# Minibinder mutants against a replicative helicase loader/inhibitor

The target is the replicative helicase loader/inhibitor from Bacillota, or possibly one domain of it.

Target sequence: MKREDVIKLMSVLRGAYPQFYRDVGRQEALDTISLWTDMFAEDDAAIVAAAVKALIATDSKGYPPHIGAVKAKIRQLTERPKMAPQEAWGLVWRAVQRSAYNSREEFKRLPPMLRRLVGTPEQLKAWARMDANTVQSVIGSNFQRSYQERAKQEAEFQALPGDIKQMIGGLAERLALEEST

Starting binder sequence: DVLKVNGRNVMSKEQFAEFVKNLSDEEKKEVSEAYQELLETGSKEAYEEFLLGLFLFQKGNSDFLFKFFFLNS

The two are predicted to dock like this:
Amino acid sequence: MKREDVIKLMSVLRGAYPQFYRDVGRQEALDTISLWTDMFAEDDAAIVAAAVKALIATDSKGYPPHIGAVKAKIRQLTERPKMAPQEAWGLVWRAVQRSAYNSREEFKRLPPMLRRLVGTPEQLKAWARMDANTVQSVIGSNFQRSYQERAKQEAEFQALPGDIKQMIGGLAERLALEEST
Amino acid sequence: DVLKVNGRNVMSKEQFAEFVKNLSDEEKKEVSEAYQELLETGSKEAYEEFLLGLFLFQKGNSDFLFKFFFLNS
Repeated sequence: MKREDVIKLMSVLRGAYPQFYRDVGRQEALDTISLWTDMFAEDDAAIVAAAVKALIATDSKGYPPHIGAVKAKIRQLTERPKMAPQEAWGLVWRAVQRSAYNSREEFKRLPPMLRRLVGTPEQLKAWARMDANTVQSVIGSNFQRSYQERAKQEAEFQALPGDIKQMIGGLAERLALEEST
Repeated sequence: DVLKVNGRNVMSKEQFAEFVKNLSDEEKKEVSEAYQELLETGSKEAYEEFLLGLFLFQKGNSDFLFKFFFLNS
């Protein structure tokens, strides 16, 4: 989104929330415009505008949307639905049913996020040896809730600007190396 | 009543006159200088200054601004 489009968008927001923007001066406006330009640099202006309009139209609180709310609305409008928690558990449950003897192979076949949530091939084997009703009711419910939270965190990370994602990734690598030494 | 300058939507002279009529003399001078420079040059910098003036001093309708900026392409 170009700087000029951010300024247009800020005018729409001021028109919708006049009391919030009542005392915004030139320097505050320039700082906000610069921040939003940076944060939405890779987003299409029409899509960002549609997201803002949708948030204004559904607002019951009387506060303008913050950057995070706009990013979340863009994902809602533009992304295909991610794998539902029930579908994610279905893949894991199918792997569990085969893991008495094939837990390593079944673990490797899981999508990466599901492998991280399961943790180890030995976990699949342990679940394969448990009561099926207990696994599906207790383990399945906990897994689905963990999946929803992890999928949300990953989506929030992917919405960050590319330079910020590189900075965070580099820092995480340095910290991991320091721990191993 | 949409005036275009270098493919950018700009207020007509009539719309601009209505916008500035209730502004202070200082506010009117600032916005009018930006508007005149935009009409004369069509530069990106003049357009951004005009848009900033609209933001700072507008008492506008959110629906009108949305349609004016994002639906008239």

All structures here are computer predictions, and all outcomes are computed from their interfaces rather than measured.

## Serine in place of Asp1

Serine in place of the binder's Asp1 is predicted to impair recognition of the target. True? Yes, predicted recognition falls far below that of the reference, meaning the best design so far, which here is the starting one.

Asp1 lies in a loop and has no consistent contact with the target, yet the mutant cannot be placed reliably. The contacts do not explain this, and the replacement is dropped.

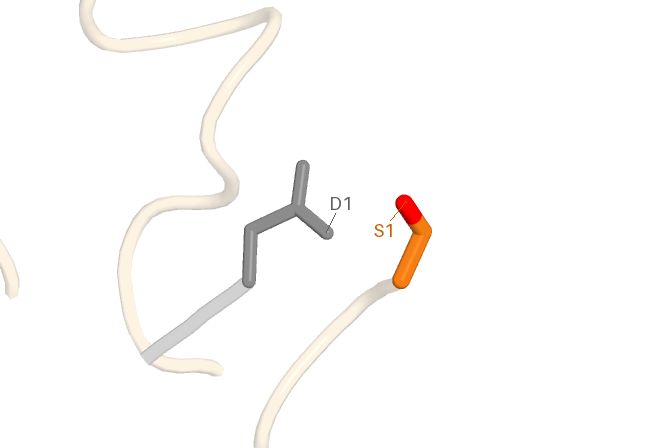
Serine (orange) in place of Asp1 (gray), overlaid on the reference pose, with no target residue (blue elsewhere) near enough to draw. These views use one predicted model apiece and draw its polar contacts as dashes; some don't hold up in repeat predictions, and the text doesn't count them.

## Alanine in place of Glu48

What is the verdict on alanine in place of Glu48? Unfavourable, with much weaker predicted binding.

From the binder's third helix, Glu48 rests against target Arg3 and Ile7 and forms a salt bridge with the arginine. Alanine lacks both the charge and the reach, which may be why no convincing complex emerges. Glu48 stays.

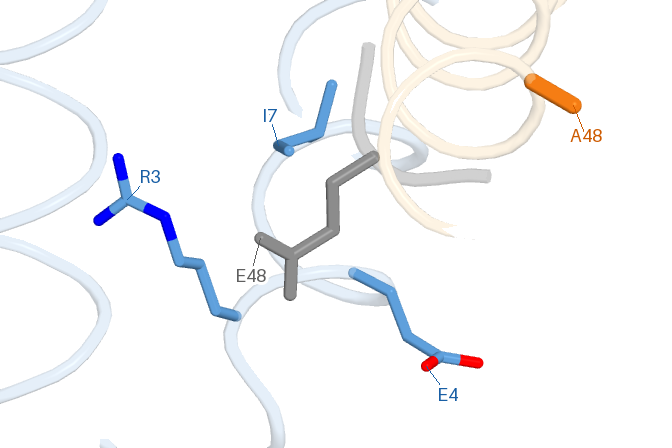
Alanine in place of Glu48, overlaid on the reference pose beside target Arg3, Glu4 and Ile7.

## Glutamine in place of Phe69

Does predicted binding get worse or better with glutamine in place of Phe69? Most likely neither.

Either side chain at this fourth-helix position lies against target Lys8, so the ring seems dispensable. Elsewhere, binder Gln58 gains packing against target Ser11, while binder Ser62 loses its contacts with target Val12, Gly15 and Ala16. The reference is unchanged.

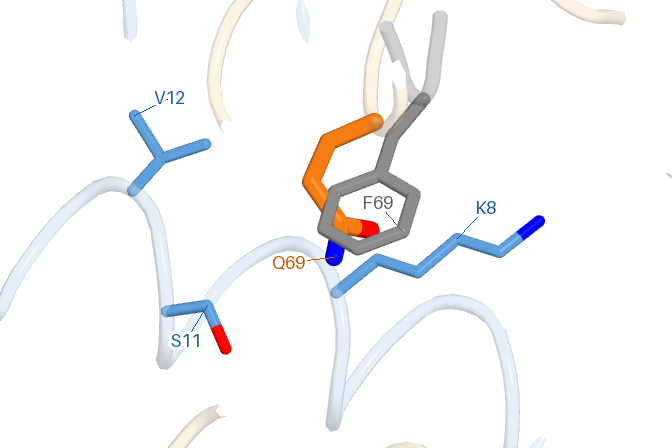
Glutamine in place of Phe69, with target Lys8, Ser11 and Val12.

## Tryptophan in place of Glu49

Tryptophan in place of Glu49 is expected to impair recognition. True? It is, and the predicted loss is large.

Glu49, on the third helix, forms a salt bridge with target Arg26. The mutant has no dependable binding position, plausibly because a bulky, neutral ring cannot replace that charge pair. Glutamate is retained.

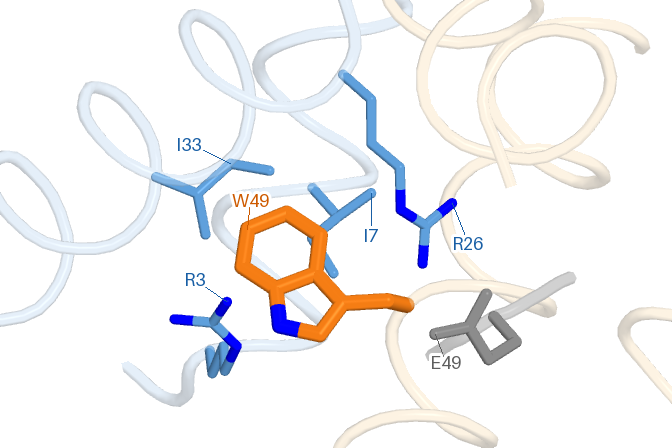
Tryptophan in place of Glu49, overlaid on the reference pose with target Arg3, Ile7, Arg26 and Ile33.

## Tyrosine in place of Phe55

What is the verdict on tyrosine in place of Phe55? Unfavourable: modelled binding is far weaker.

Phe55 extends from the third helix among target Met10, Arg14, Val24 and Ala29, and its backbone hydrogen-bonds to Arg14. Tyrosine adds only a hydroxyl, yet the binder's placement becomes uncertain. This largely nonpolar pocket may offer that group neither room nor a partner. Phe55 stays.

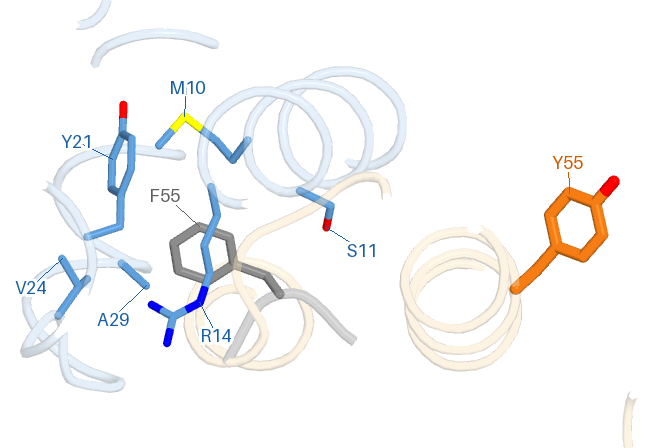
Tyrosine in place of Phe55, overlaid on the reference pose among target Met10, Arg14, Tyr21, Val24 and Ala29.

## Glutamine in place of Phe55

Is predicted binding worse or better with glutamine in place of Phe55? Much worse, most likely.

Again, no reliable complex replaces the one in which the ring meets target Met10 and its neighbours. Both glutamine and tyrosine introduce polarity, which suggests that the pocket prefers a wholly hydrophobic side chain. The reference stands.

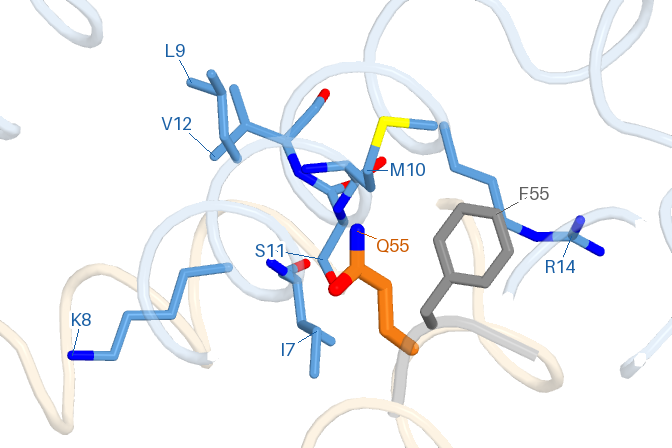
Glutamine in place of Phe55, overlaid on the reference pose near target Met10, Ser11 and Arg14.

## Alanine in place of Leu51

Alanine in place of Leu51 is predicted to harm recognition. True? Yes, the computed harm is severe.

Leu51, on the third helix, lies across target Glu4, Ile7 and Lys8. Even charged residues have hydrocarbon stems that leucine can cover. Alanine is probably too short for this, and the mutant finds no convincing position. Leucine remains.

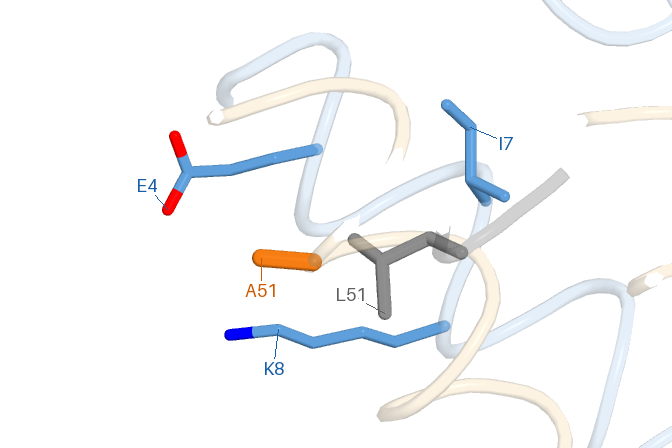
Alanine in place of Leu51, overlaid on the reference pose with target Glu4, Ile7 and Lys8.

## Phenylalanine in place of Tyr47

What is the verdict on phenylalanine in place of Tyr47? Neutral, with predicted binding about the same.

Tyr47, also on the third helix, leans on target Glu4 and Lys8 and hydrogen-bonds to the lysine. Phenylalanine preserves the packing without the bond, so the hydroxyl appears to add little. The reference keeps tyrosine.

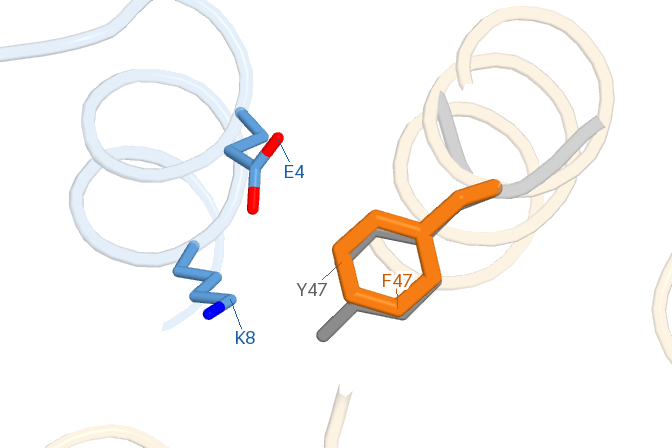
Phenylalanine in place of Tyr47, with target Glu4 and Lys8.

## Aspartate in place of Glu30

Does modelled binding worsen or improve with aspartate in place of Glu30? Probably neither.

Glu30, on the second helix, only grazes target Arg26, and the shorter aspartate makes no lasting contact. Binder Leu65 gains packing against target Val12. So marginal a touch on the arginine seems unimportant, and Glu30 stays.

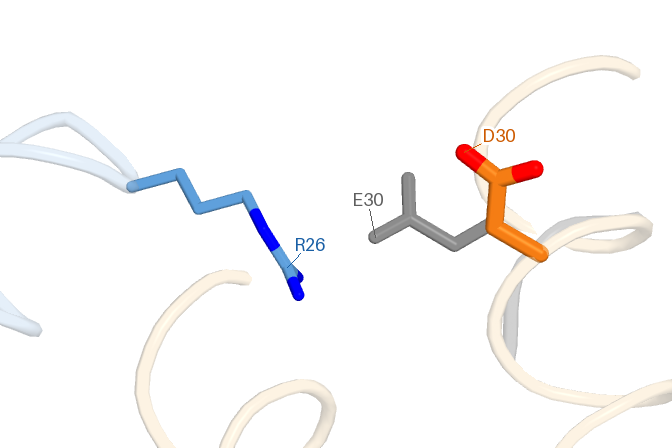
Aspartate in place of Glu30, with target Arg26.

## Isoleucine in place of Phe66

Isoleucine in place of Phe66 is expected to impair recognition. True? Not true: predicted recognition improves, and this mutant becomes the reference.

On the fourth helix, Phe66 meets target Val12, Ala49 and Lys53, whereas isoleucine meets Val12 and Gly15. Binder Phe55 and Phe69 gain packing against target Ser11, and binder Gln58 gains a hydrogen bond to the backbone of target Gly15.

In exchange, binder Ser62 loses its hydrogen bond to the target's Val12 backbone and its contact with Ala16, and binder Asp63 loses its salt bridge with target Lys53. The smaller hydrophobic side chain may let the binder settle more favourably around target Ser11 and Gly15.

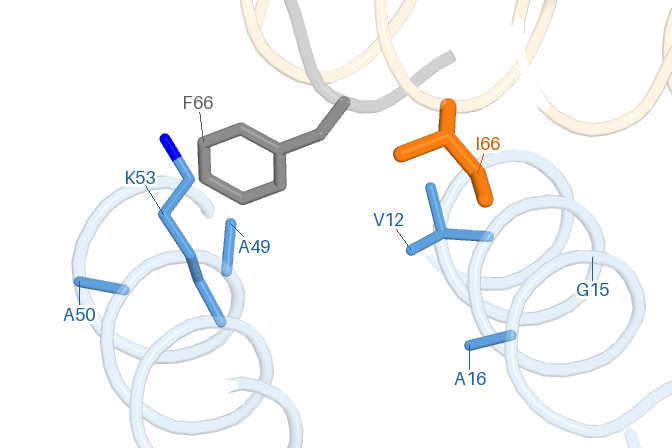
Isoleucine in place of Phe66, with target Val12, Gly15, Ala49 and Lys53.

## Alanine in place of Ser62

What is the verdict on alanine in place of Ser62? Unfavourable, with a steep fall in predicted binding.

Both residues touch target Gly15 from the fourth helix. However, binder Ile66 loses target Gly15 and binder Phe69 loses target Ser11 and Val12, although binder Phe70 gains target Ala49. Serine's hydroxyl may help position the helix, even without a hydrogen bond to the target in this reference. Ser62 is kept.

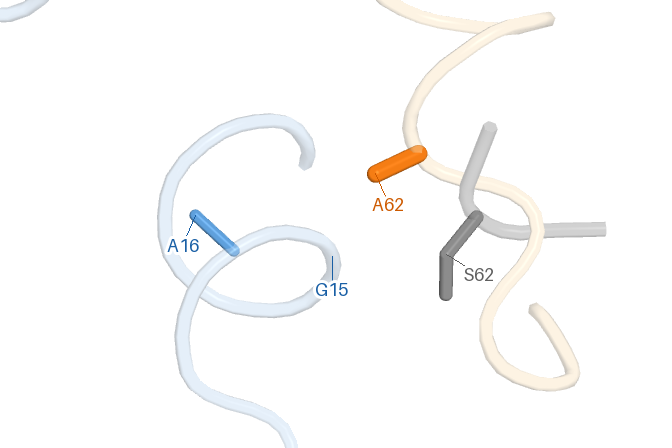
Alanine in place of Ser62, with target Gly15 and Ala16.

## Lysine in place of Gly53, asparagine in place of Gln58 and phenylalanine in place of Ile66

Is predicted binding worse or better with lysine in place of Gly53, asparagine in place of Gln58 and phenylalanine in place of Ile66 together? Better, most likely, and all three enter the reference.

The binder's new Lys53, on the third helix, brings a positive charge near the like-charged target Arg26, where glycine had no stable contact. In the following loop, Asn58 keeps glutamine's hydrogen bond to the target's Ser11 backbone but gives up the bond to Gly15 and the packing against Arg14. The restored Phe66 again meets target Val12, Ala49 and Lys53.

Binder Phe55 gains a backbone hydrogen bond to target Ser11 and contact with target Tyr21, and binder Leu56 reaches target Gly25. Binder Phe69 and Phe70 lose target Val12, and Phe69 also loses Ser11. The gains may outweigh these losses and any repulsion, but no single replacement can be credited.

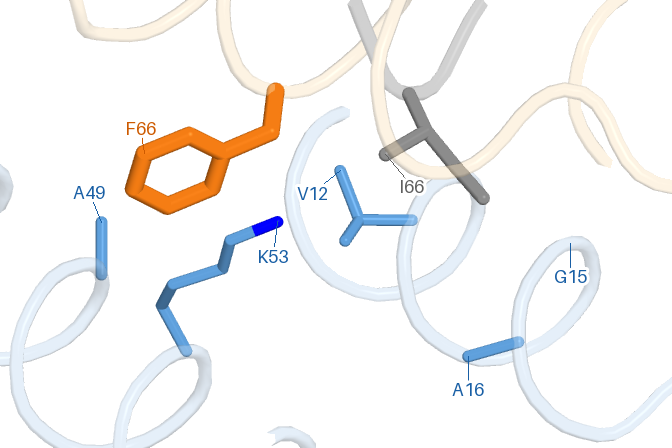
Phenylalanine in place of Ile66, with target Val12, Gly15, Ala16, Ala49 and Lys53.

## Aspartate in place of Glu26

Aspartate in place of the binder's Glu26 is predicted to impair recognition. True? No, modelled recognition holds steady.

Neither acid engages the target consistently from this second-helix position, so shortening the side chain probably disturbs little. Glu26 remains.

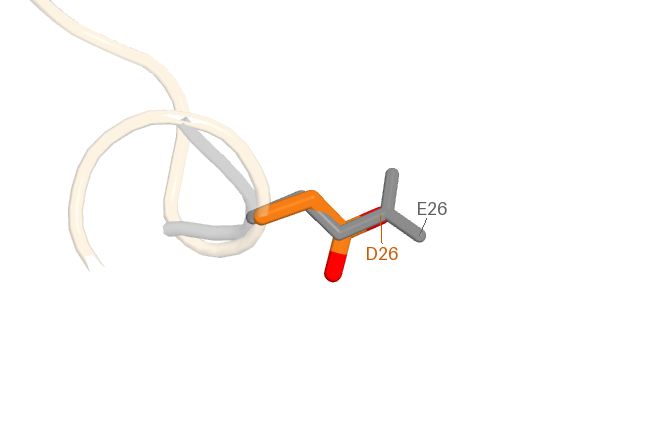
Aspartate in place of Glu26, with no target residue close enough to draw.

## Tyrosine in place of Phe50

What is the verdict on tyrosine in place of Phe50? Favourable: predicted binding improves, and the mutant becomes the reference.

Although this position is on the third helix, neither ring keeps contact with the target, so the contacts leave the gain unexplained. An effect on the binder's own fold is one possibility.

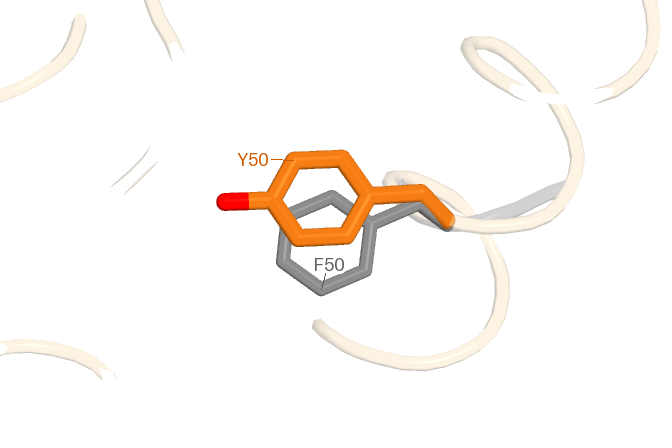
Tyrosine in place of Phe50, with no target residue near enough to show.

## Arginine in place of Tyr35

Does computed binding get worse or better with arginine in place of Tyr35? Most likely neither.

Neither residue makes a lasting target contact from the second helix. A close approach between two negative charges, binder Glu48 and target Glu4, disappears without evident benefit. Tyr35 stays.

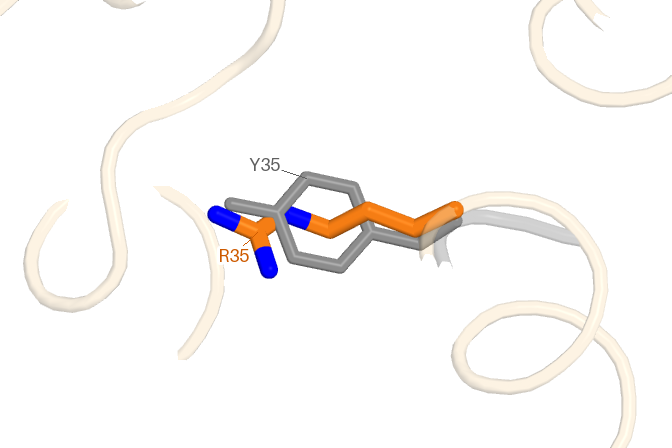
Arginine in place of Tyr35, with the earlier binder overlaid on the new pose and no target residue close enough to draw.

## Tyrosine in place of Leu51

Tyrosine in place of Leu51 is expected to impair recognition. True? Yes, predicted recognition suffers greatly.

Where leucine fits against target Glu4, Ile7 and Lys8, tyrosine merely brushes Ile7 and Ser11. Binder Leu56 also loses target Gly25. A new backbone hydrogen bond from binder Asn58 to target Arg14 does not compensate, nor does separating binder Glu48 from target Glu4. Together with the alanine result, this suggests a site suited to a medium-sized aliphatic side chain. Leu51 is retained.

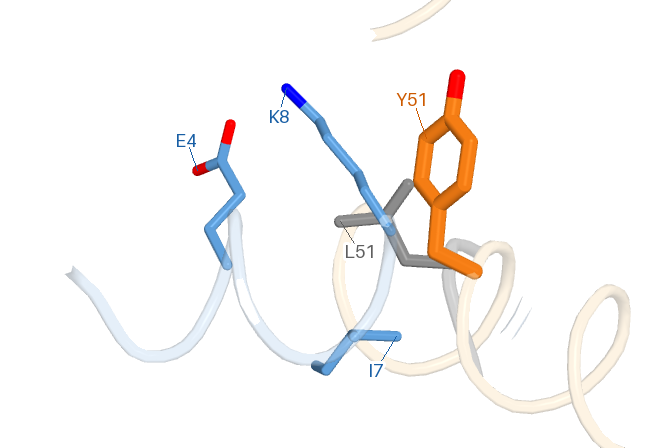
Tyrosine in place of Leu51, with target Glu4, Ile7 and Lys8.

## Threonine in place of Ser24

What is the verdict on threonine in place of Ser24? Neutral, with predicted binding essentially unchanged.

This binder loop position has no regular target contact with either residue, so the extra methyl group presumably has nothing to engage. The reference stands.

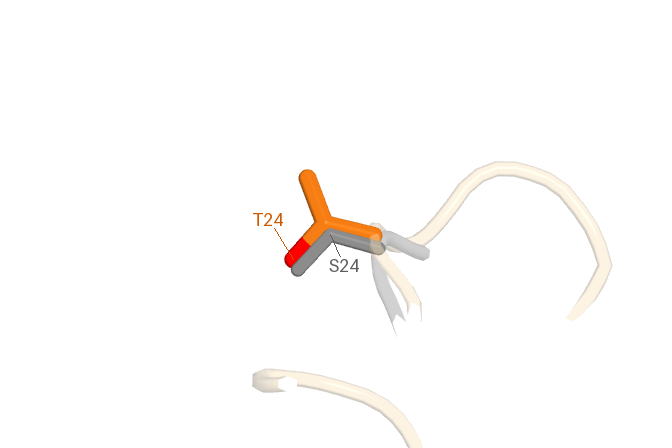
Threonine in place of Ser24, with no target residue near enough to draw.

## Isoleucine in place of Leu3

Is modelled binding worse or better with isoleucine in place of Leu3? Probably neither.

These similar hydrophobic residues occupy the binder's first strand, and neither maintains contact with the target. Leu3 stays.

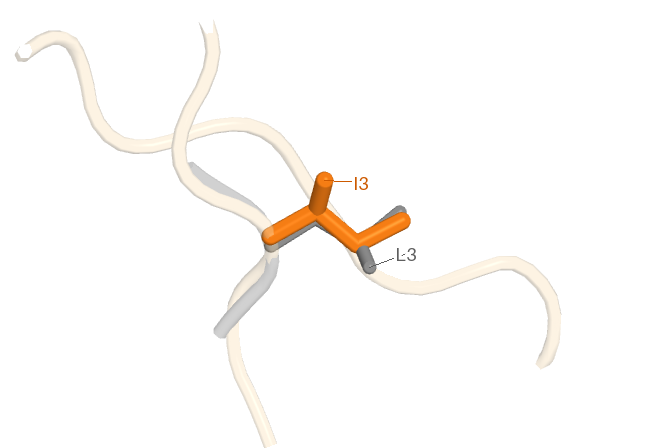
Isoleucine in place of Leu3, with no target residue close enough to show.

## The final design and what the target wants

The best design overall has tyrosine in place of Phe50, lysine in place of Gly53 and asparagine in place of Gln58, with position 66 back at phenylalanine. Its interface is modelled with confidence, and its predicted binding is far better than the starting design's.

Final binder sequence: DVLKVNGRNVMSKEQFAEFVKNLSDEEKKEVSEAYQELLETGSKEAYEEYLLKLFLFNKGNSDFLFKFFFLNS

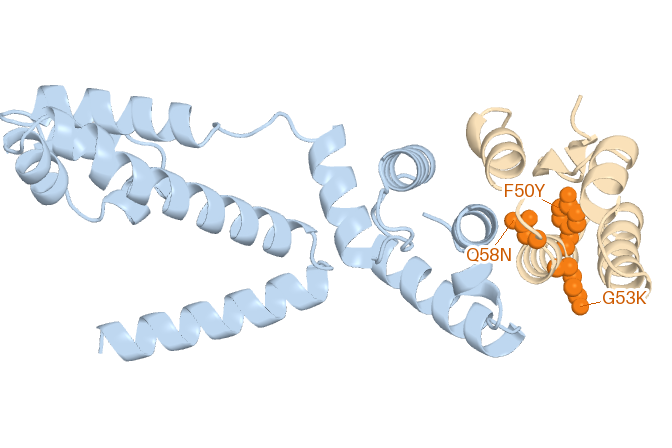
The final complex, with the target pale blue, the binder pale orange and the side chains that differ from the start as orange spheres.

The predictions favour a closely fitted hydrophobic centre on the binder's third helix: Leu51 against target Glu4, Ile7 and Lys8, and Phe55 among target Met10, Ser11, Arg14, Val24 and Ala29. Beside it they favour acidic side chains, with Glu48 and Glu49 pairing with target Arg3 and Arg26.

On the fourth helix they favour serine at 62, which in the final design hydrogen-bonds to the target's Val12 backbone. Position 66 covers that same valine and accepts either of the hydrophobic residues tried, isoleucine or phenylalanine. Binder Tyr50 is favoured without steady target contact, while binder Lys53 and Asn58 are supported only as a set with Phe66.

The hydroxyl of Tyr47 and the ring of Phe69 look optional. Most replacements tried away from the interface are neutral, although serine in place of Asp1 shows that they can be costly. Above all, the predictions argue against trading away either acid at 48 or 49, putting a tiny or bulky residue at 51, adding polarity at 55, or removing the hydroxyl at 62.